# Nanobody substitutions against a putative Zn-dependent protease

The site on this target, a putative Zn-dependent protease from Pseudomonadota, is a mostly helical surface where leucines and aromatic rings lie among lysines and a glutamate. A nanobody must cover the nonpolar patches while leaving those charges paired or exposed to water. All structures and outcomes here are computed rather than measured.

Target sequence: MNDDMLDRLRAQTGGVRDGALLRFSIANTLLGLSRYAEAADEFREALRFDPTYSAAWKLLGKALLAANDEPGAAAAWTSGIEAAVRRGDKQAEKEMTVFLRRLPGQ

Starting nanobody: AVQLQASGGGFVQPGGSLRLSCAASGFTFLIEAMGWFRQAPGKEREFVSAINLPDGSTYYADSVKGRFTISRDNSKNTVYLQMNSLRAEDTATYYCAAAHFADLRAVSDVNYWGQGTQVTVSS

Backbone model:
Amino acid sequence: MNDDMLDRLRAQTGGVRDGALLRFSIANTLLGLSRYAEAADEFREALRFDPTYSAAWKLLGKALLAANDEPGAAAAWTSGIEAAVRRGDKQAEKEMTVFLRRLPGQ
Amino acid sequence: AVQLQASGGGFVQPGGSLRLSCAASGFTFLIEAMGWFRQAPGKEREFVSAINLPDGSTYYADSVKGRFTISRDNSKNTVYLQMNSLRAEDTATYYCAAAHFADLRAVSDVNYWGQGTQVTVSS
Repeated sequence: MNDDMLDRLRAQTGGVRDGALLRFSIANTLLGLSRYAEAADEFREALRFDPTYSAAWKLLGKALLAANDEPGAAAAWTSGIEAAVRRGDKQAEKEMTVFLRRLPGQ
Repeated sequence: AVQLQASGGGFVQPGGSLRLSCAASGFTFLIEAMGWFRQAPGKEREFVSAINLPDGSTYYADSVKGRFTISRDNSKNTVYLQMNSLRAEDTATYYCAAAHFADLRAVSDVNYWGQGTQVTVSS
């Protein structure tokens, strides 16, 4: 099921349907499969298409934390907070601030 | 990885009650919603109820509104489905589900499934 969906989504990369939403969907599928490093790579692709995509910043940090990359998670949420501030997204700013504070060694 | 363990199914007469439990374990920071789907023999798996873990907002399928209540413990790692006024039509395998996003409503929203637990409502 999820592998079949992943194949269908990946077939659309590089074409007219490639974009932030497609890359996010691929990343989210990989995240559910516990393929954390691959998920992080695809979240970064989503953010290349749309650097203000707060959900992608949020889940990039979660994927990196799941992969035991705490510095990467902190960097992702720091960048996500900056993007949320620029677009006035108070909810995303608040959420990622909480995530950042939960990290050990703050 | 997130694992879901469901329990609490069984046999009950029409009008009776059951309470299902689902415990999440593993890296539960990944999930923002938990809920329940059900599947009767020969039918598609369908949404029953969900709860958003950050704020506790709840959602119900029309067929169960007023009869079923979803809730969570203080840890937000365990959700419960209180099923009252059970009908024969509620007979199904019930599946706990979890999602990376709030507002879990459809099978396509689900990132993690638990094992099914059977609920049978019969005279």

Numbering is sequential along each chain, with no antibody scheme applied. Substitutions are always in the binder, and target residues are marked as such. Each variant is built on and compared with the reference, the best design so far, which is initially the starting nanobody.

1. Consider F27→Y. In CDR1, F27 rests against target L65 and A66. Relative to the reference, predicted affinity is sharply lowered. No reliable pose emerges, but the added hydroxyl may be costly to bury against these nonpolar side chains.

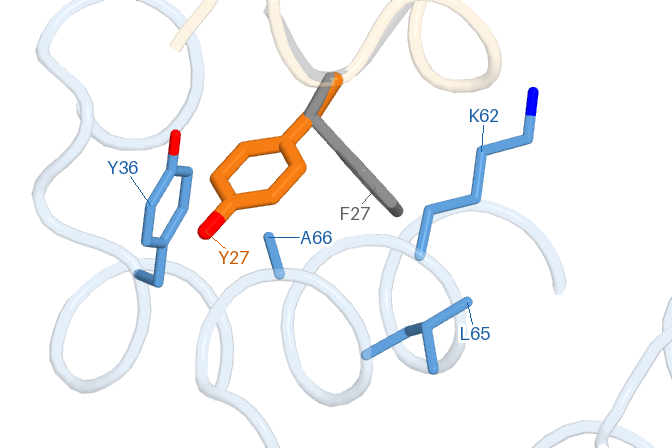
F27→Y overlaid on the reference pose, with the old side chain gray, the new one orange and target Y36, K62, L65 and A66 blue. Each close-up shows one of several predicted models, with close polar atoms joined by dashes; the description keeps to bonds found in a majority of the models.

2. H100→N changes a CDR3 histidine that hydrogen-bonds to target N28 and touches target L31 and L59. The prediction: likely a far poorer binder than the reference. Its placement is uncertain. Asparagine can still form hydrogen bonds, but probably covers the leucines less well than a ring.

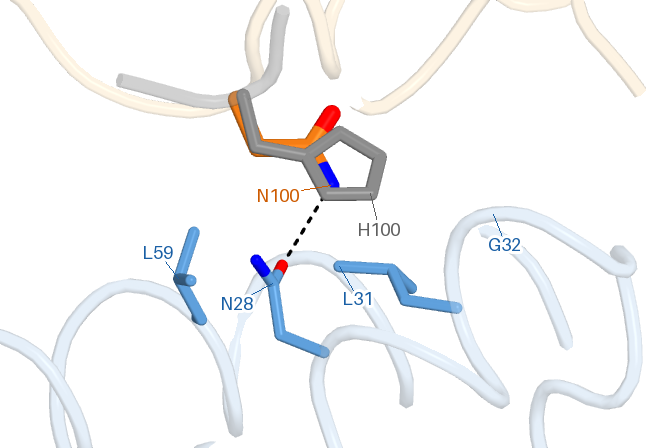
H100→N beside target N28, L31, G32 and L59.

3. H100→W puts a double ring in place of the same histidine, by target N28, L31 and L59. Modelled in complex with the target, this variant is seemingly a much weaker binder. Its contacts cannot be assigned with confidence, though tryptophan may simply be too large for the space.

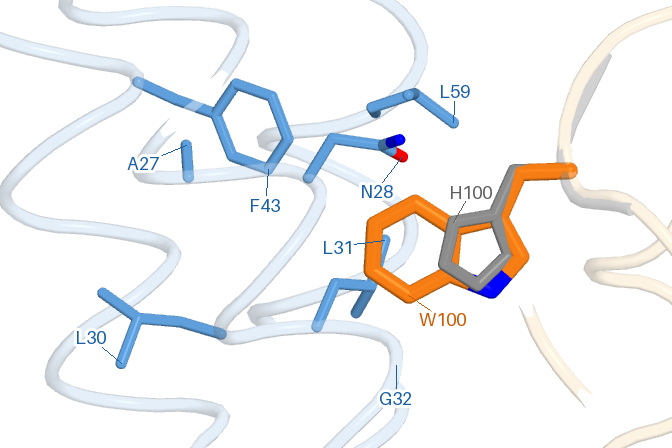
H100→W overlaid on the reference pose, near target N28, L31, F43 and L59.

4. Consider E32→D + P54→L + H100→F. E32 in CDR1 forms salt bridges with target K58 and K62, P54 in CDR2 has no lasting contact, and H100 meets target N28, L31 and L59. Predicted affinity is raised, and this variant becomes the reference. In a shifted pose, D32 keeps the salt bridges but approaches the like charge of target E95. L54 reaches target E95 and F99, while F100 gives up the hydrogen bond and lies against target N28, L31, G32 and L59. Better nonpolar coverage is a plausible cause, although no single substitution can be credited.

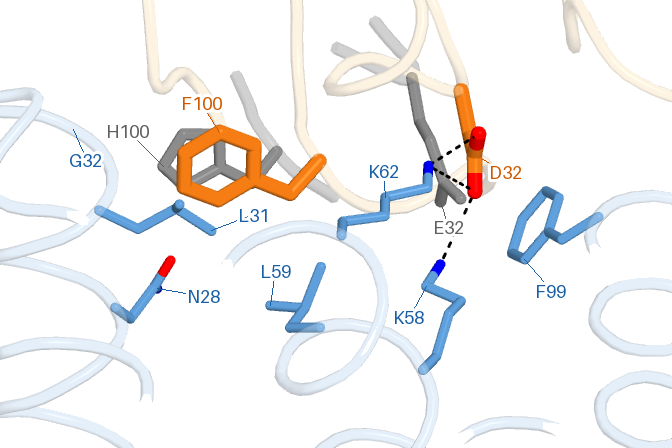
H100→F and E32→D among target N28, L31, K58, L59 and K62.

5. F29→W + L30→I + F101→Y alters CDR1 and CDR3. The backbones of F29 and L30 hydrogen-bond to target K62, F29 touches target L65 and A66, and F101 covers target F24, A55, K58 and L59. The computed result: likely a much poorer binder. W29 extends to target W77, F99, R102 and L103, but the backbone bonds disappear and Y101 retains only target K58. These losses may outweigh the gains.

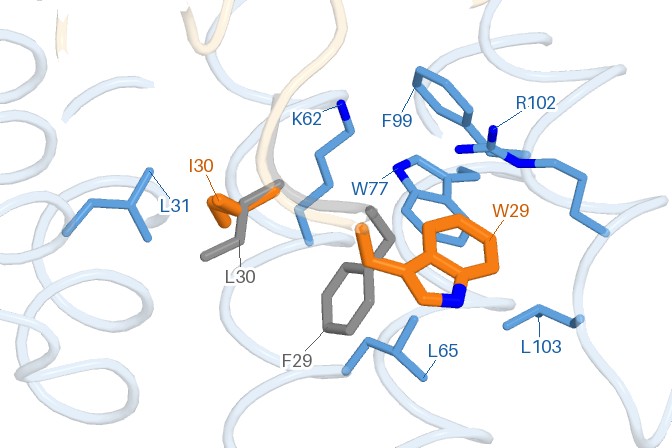
F29→W and L30→I with target L31, K62, L65, W77 and F99.

6. F27→S + F29→E + Y112→W replaces three aromatics. F27 now sits on target Y36 and A66, F29 sits on target L65 and A66, and Y112 in CDR3 grazes target L31 and G32. The modelled variant appears to bind far more weakly, and has no dependable pose. Stripping both CDR1 rings from a nonpolar patch could explain this, though W112 may contribute.

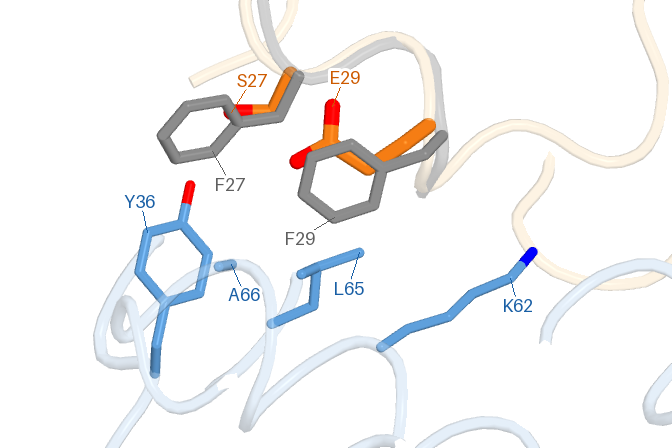
F29→E and F27→S overlaid on the reference pose, by target Y36, K62, L65 and A66.

7. Consider I31→D, at a CDR1 residue that only brushes target K62. Relative to the reference, predicted affinity is greatly lowered. The binding geometry is unresolved, and so slight a contact hardly explains the drop. The isoleucine may instead support the shape of its loop.

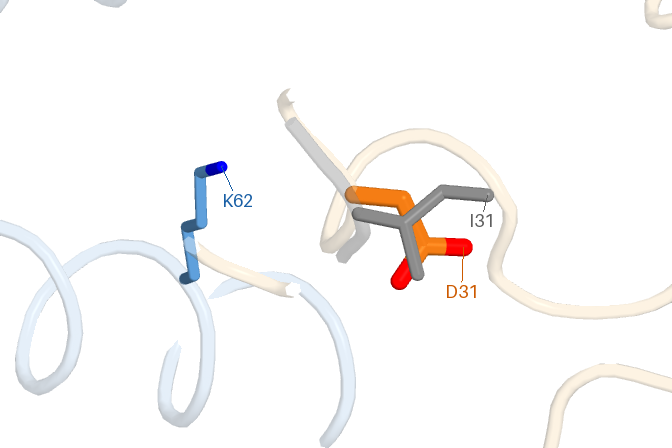
I31→D near target K62.

8. F29→W alone enlarges the residue that touches target L65 and A66 and bonds through its backbone to target K62. The prediction: likely a poorer binder than the reference. W29 keeps only target L65, and F100 loses target G32, suggesting that the bulk displaces the loops. The steeper fall in variant 5 implies that L30→I, F101→Y or both add a penalty there.

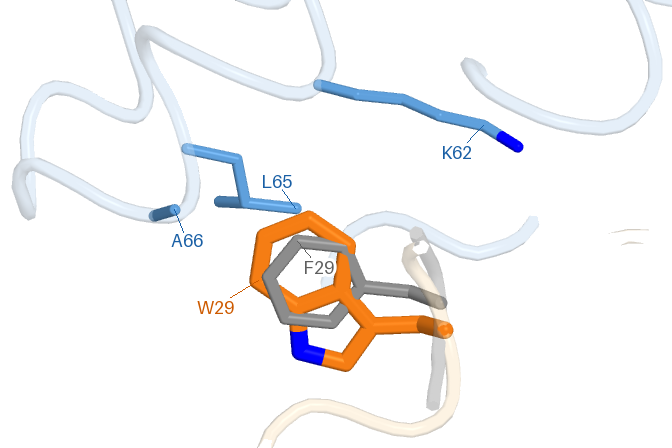
F29→W beside target K62, L65 and A66.

9. F101→W enlarges the ring lying across target F24, A55, K58 and L59. Modelled with the target, this variant is seemingly a far weaker binder. W101 holds target A55 and K58 but loses the others, and CDR1 contacts rearrange. The indole probably cannot settle where the phenyl ring does.

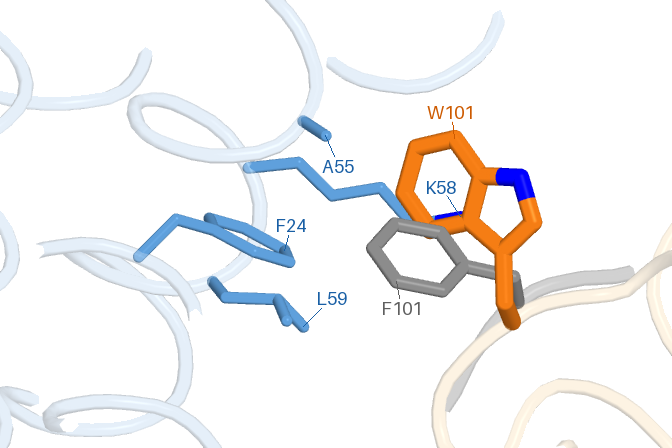
F101→W with target F24, A55, K58 and L59.

10. Consider F29→L, which removes the ring resting on target L65 and A66. Computed affinity is lowered. The backbone bond to target K62 survives, but L29 loses the packing and F100 leaves target G32. Leucine seems too small to replace this ring.

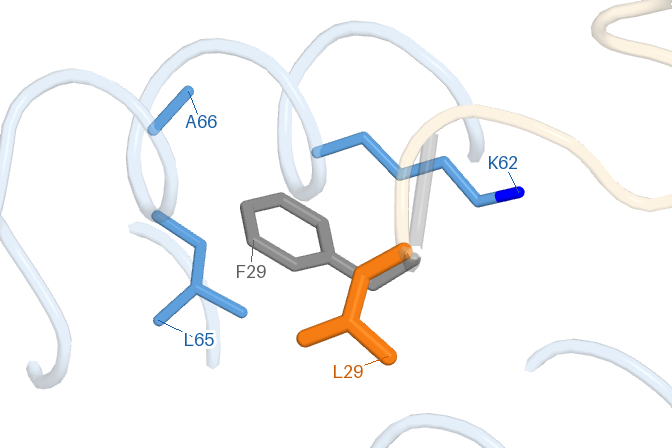
F29→L near target K62, L65 and A66.

11. F27→W adds bulk where F27 meets target Y36 and A66. The prediction: likely a much poorer binder than the reference. W27 merely skims those residues, and L54 loses target F99. Together with variant 1, this suggests little room for anything larger than phenylalanine.

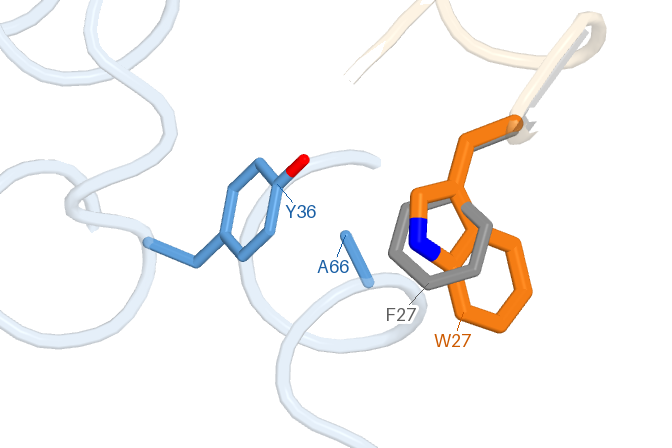
F27→W beside target Y36 and A66.

12. F27→L trims the same side chain at target Y36 and A66. Modelled in complex, this variant is seemingly a stronger binder, and it becomes the reference. L27 keeps both partners, although L54 again loses target F99. The contacts alone do not explain the gain, but a compact hydrophobe may fit with less strain.

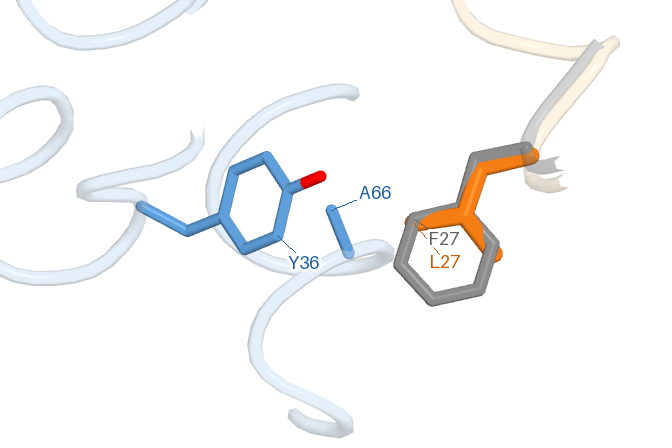
F27→L beside target Y36 and A66.

13. Consider F29→D + L30→I + L54→G. F29 lies on target L65 and A66, F29 and L30 make backbone bonds to target K62, and L54 touches target E95. Predicted affinity is sharply lowered, with no trustworthy pose. A carboxylate on the nonpolar patch and a missing side chain at 54 are both plausible causes, but the three effects cannot be separated.

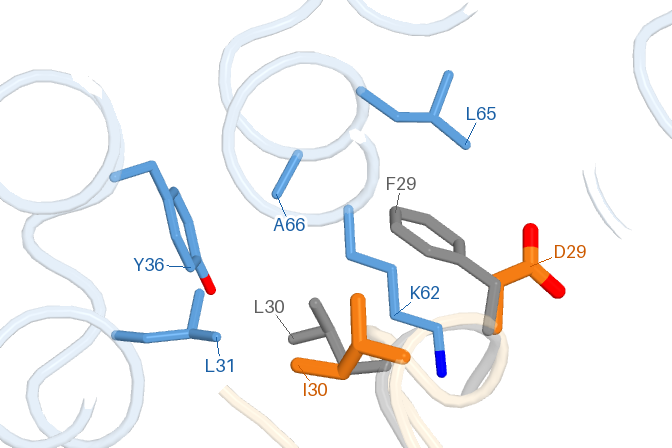
F29→D and L30→I overlaid on the reference pose, near target L31, K62, L65 and A66.

14. L54→D places an acid where leucine leans on target E95. The computed result: likely a poorer binder than the reference. D54 forms a salt bridge with target R102, but binder K76 also ends up near that arginine. Repulsion between these positive charges, along with the lost packing, may outweigh the new pair.

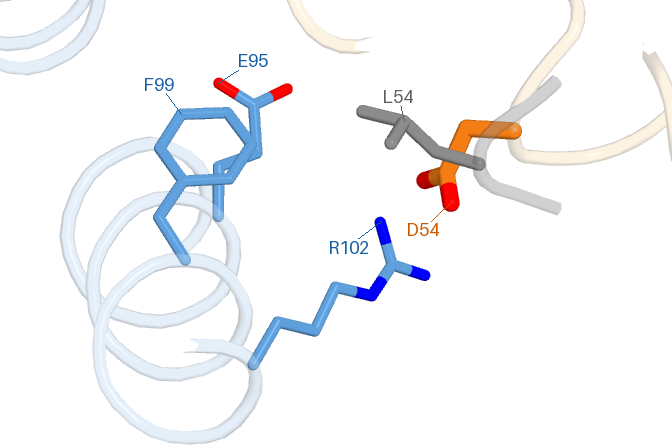
L54→D among target E95, F99 and R102.

15. I31→V shortens the residue at the edge of target K62. The modelled variant is seemingly no different as a binder, so the reference stays. V31 makes the same glancing contact, and D32 now touches target F99. Valine shares isoleucine's β-branching, which may be what this position needs.

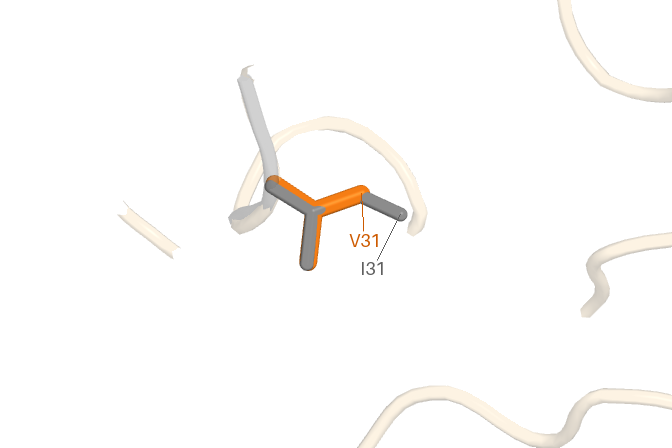
I31→V, with no target residue near enough to be drawn.

16. Consider F29→K, which puts a charge in place of the ring on target L65 and A66. Relative to the reference, expected affinity is greatly lowered. K29 only grazes the target and loses the backbone bond to target K62. A flexible cation probably covers this patch poorly, especially near target K62 and R102.

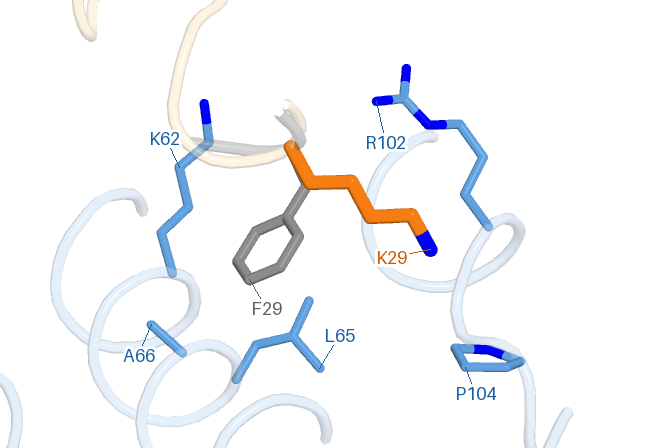
F29→K with target K62, L65, A66, R102 and P104.

17. I31→L moves the branch point of the side chain that lightly touches target K62. The prediction: likely a poorer binder than the reference. The contacts are unchanged and offer no explanation. Since valine is tolerated while leucine and aspartate are not, β-branching may help set the conformation of CDR1.

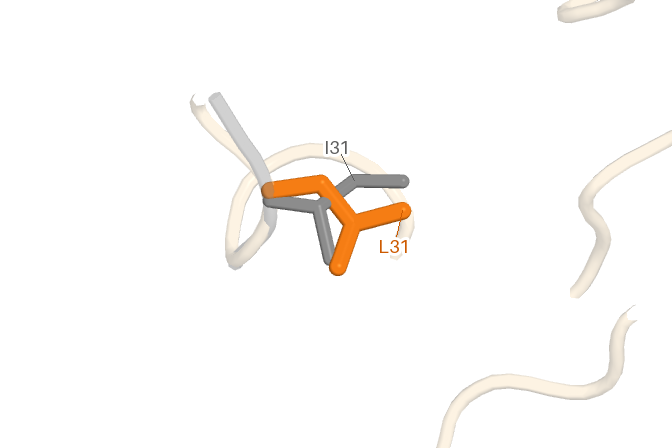
I31→L, with no target residue within drawing range.

18. F101→L shrinks the side chain spanning target F24, A55, K58 and L59. Modelled with the target, this variant is seemingly a stronger binder, and it becomes the reference. L101 keeps target A55 and L59. The backbone bond from F29 to target K62 gives way to one from F100, and D32 loses its salt bridge to target K58. The smaller residue may let CDR3 seat more closely, which would also fit the penalty for tryptophan.

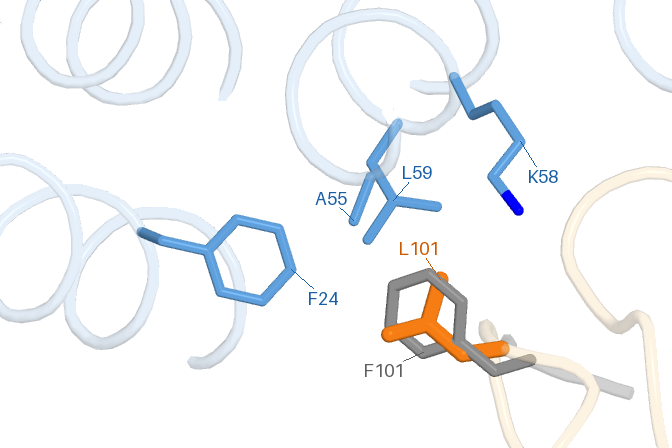
F101→L with target F24, A55, K58 and L59.

19. Consider L27→F + I31→L + L54→N. L27 contacts target Y36 and A66, I31 brushes target K62, and L54 rests on target E95. Predicted affinity is lowered. F27 keeps the same partners, N54 scarcely reaches target E95 and F99, and L101 loses target A55. The backbone bond to target K62 returns from F100 to F29, and D32 regains target K58. The decline agrees with variants 12 and 17, so the share due to N54 is unknown.

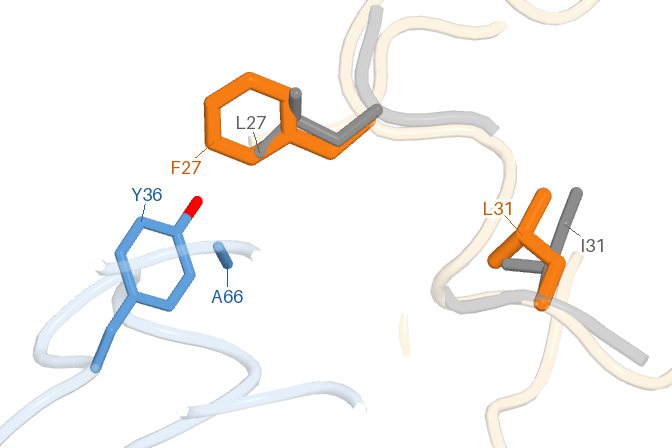
L27→F and I31→L, with target Y36 and A66.

## The best design and what the site favors

Variant 18 is the best overall and is predicted to bind far better than the start. It carries F27→L + E32→D + P54→L + H100→F + F101→L, and its interface is modelled with confidence.

Final sequence: AVQLQASGGGFVQPGGSLRLSCAASGLTFLIDAMGWFRQAPGKEREFVSAINLLDGSTYYADSVKGRFTISRDNSKNTVYLQMNSLRAEDTATYYCAAAFLADLRAVSDVNYWGQGTQVTVSS

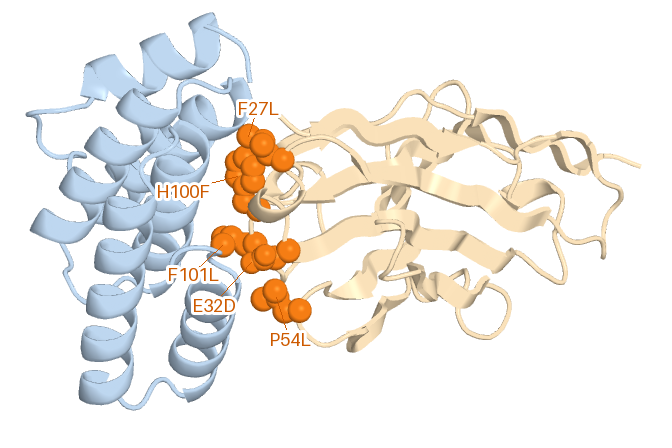
The final complex, with the target pale blue, the binder pale orange and the side chains that differ from the start as orange spheres.

The predictions favor nonpolar side chains sized to each patch. In CDR1, that means leucine at 27 against target Y36 and A66, and phenylalanine at 29 against target K62, L65 and A66. Position 31 does best with isoleucine or valine despite its minimal contact. In CDR3, leucine at 101 suits target A55 and L59.

Phenylalanine at 100 over target N28, L31, G32 and L59, leucine at 54 against target E95, and aspartate at 32 are favored as a group. The modelled polar contacts center on target K62, which pairs with D32 and bonds to the backbones of binder L30 and F100. Further hydrogen bonds join the backbone of binder A1 to target Y36, and binder N111 to target N28.

The predictions disfavor tryptophan at 27, 29, 100 or 101, tyrosine at 27, asparagine at 100, leucine at 29 or 31, a charge at 29, and aspartate at 31 or 54. At this site, a close fit appears to count for more than added bulk or an extra salt bridge.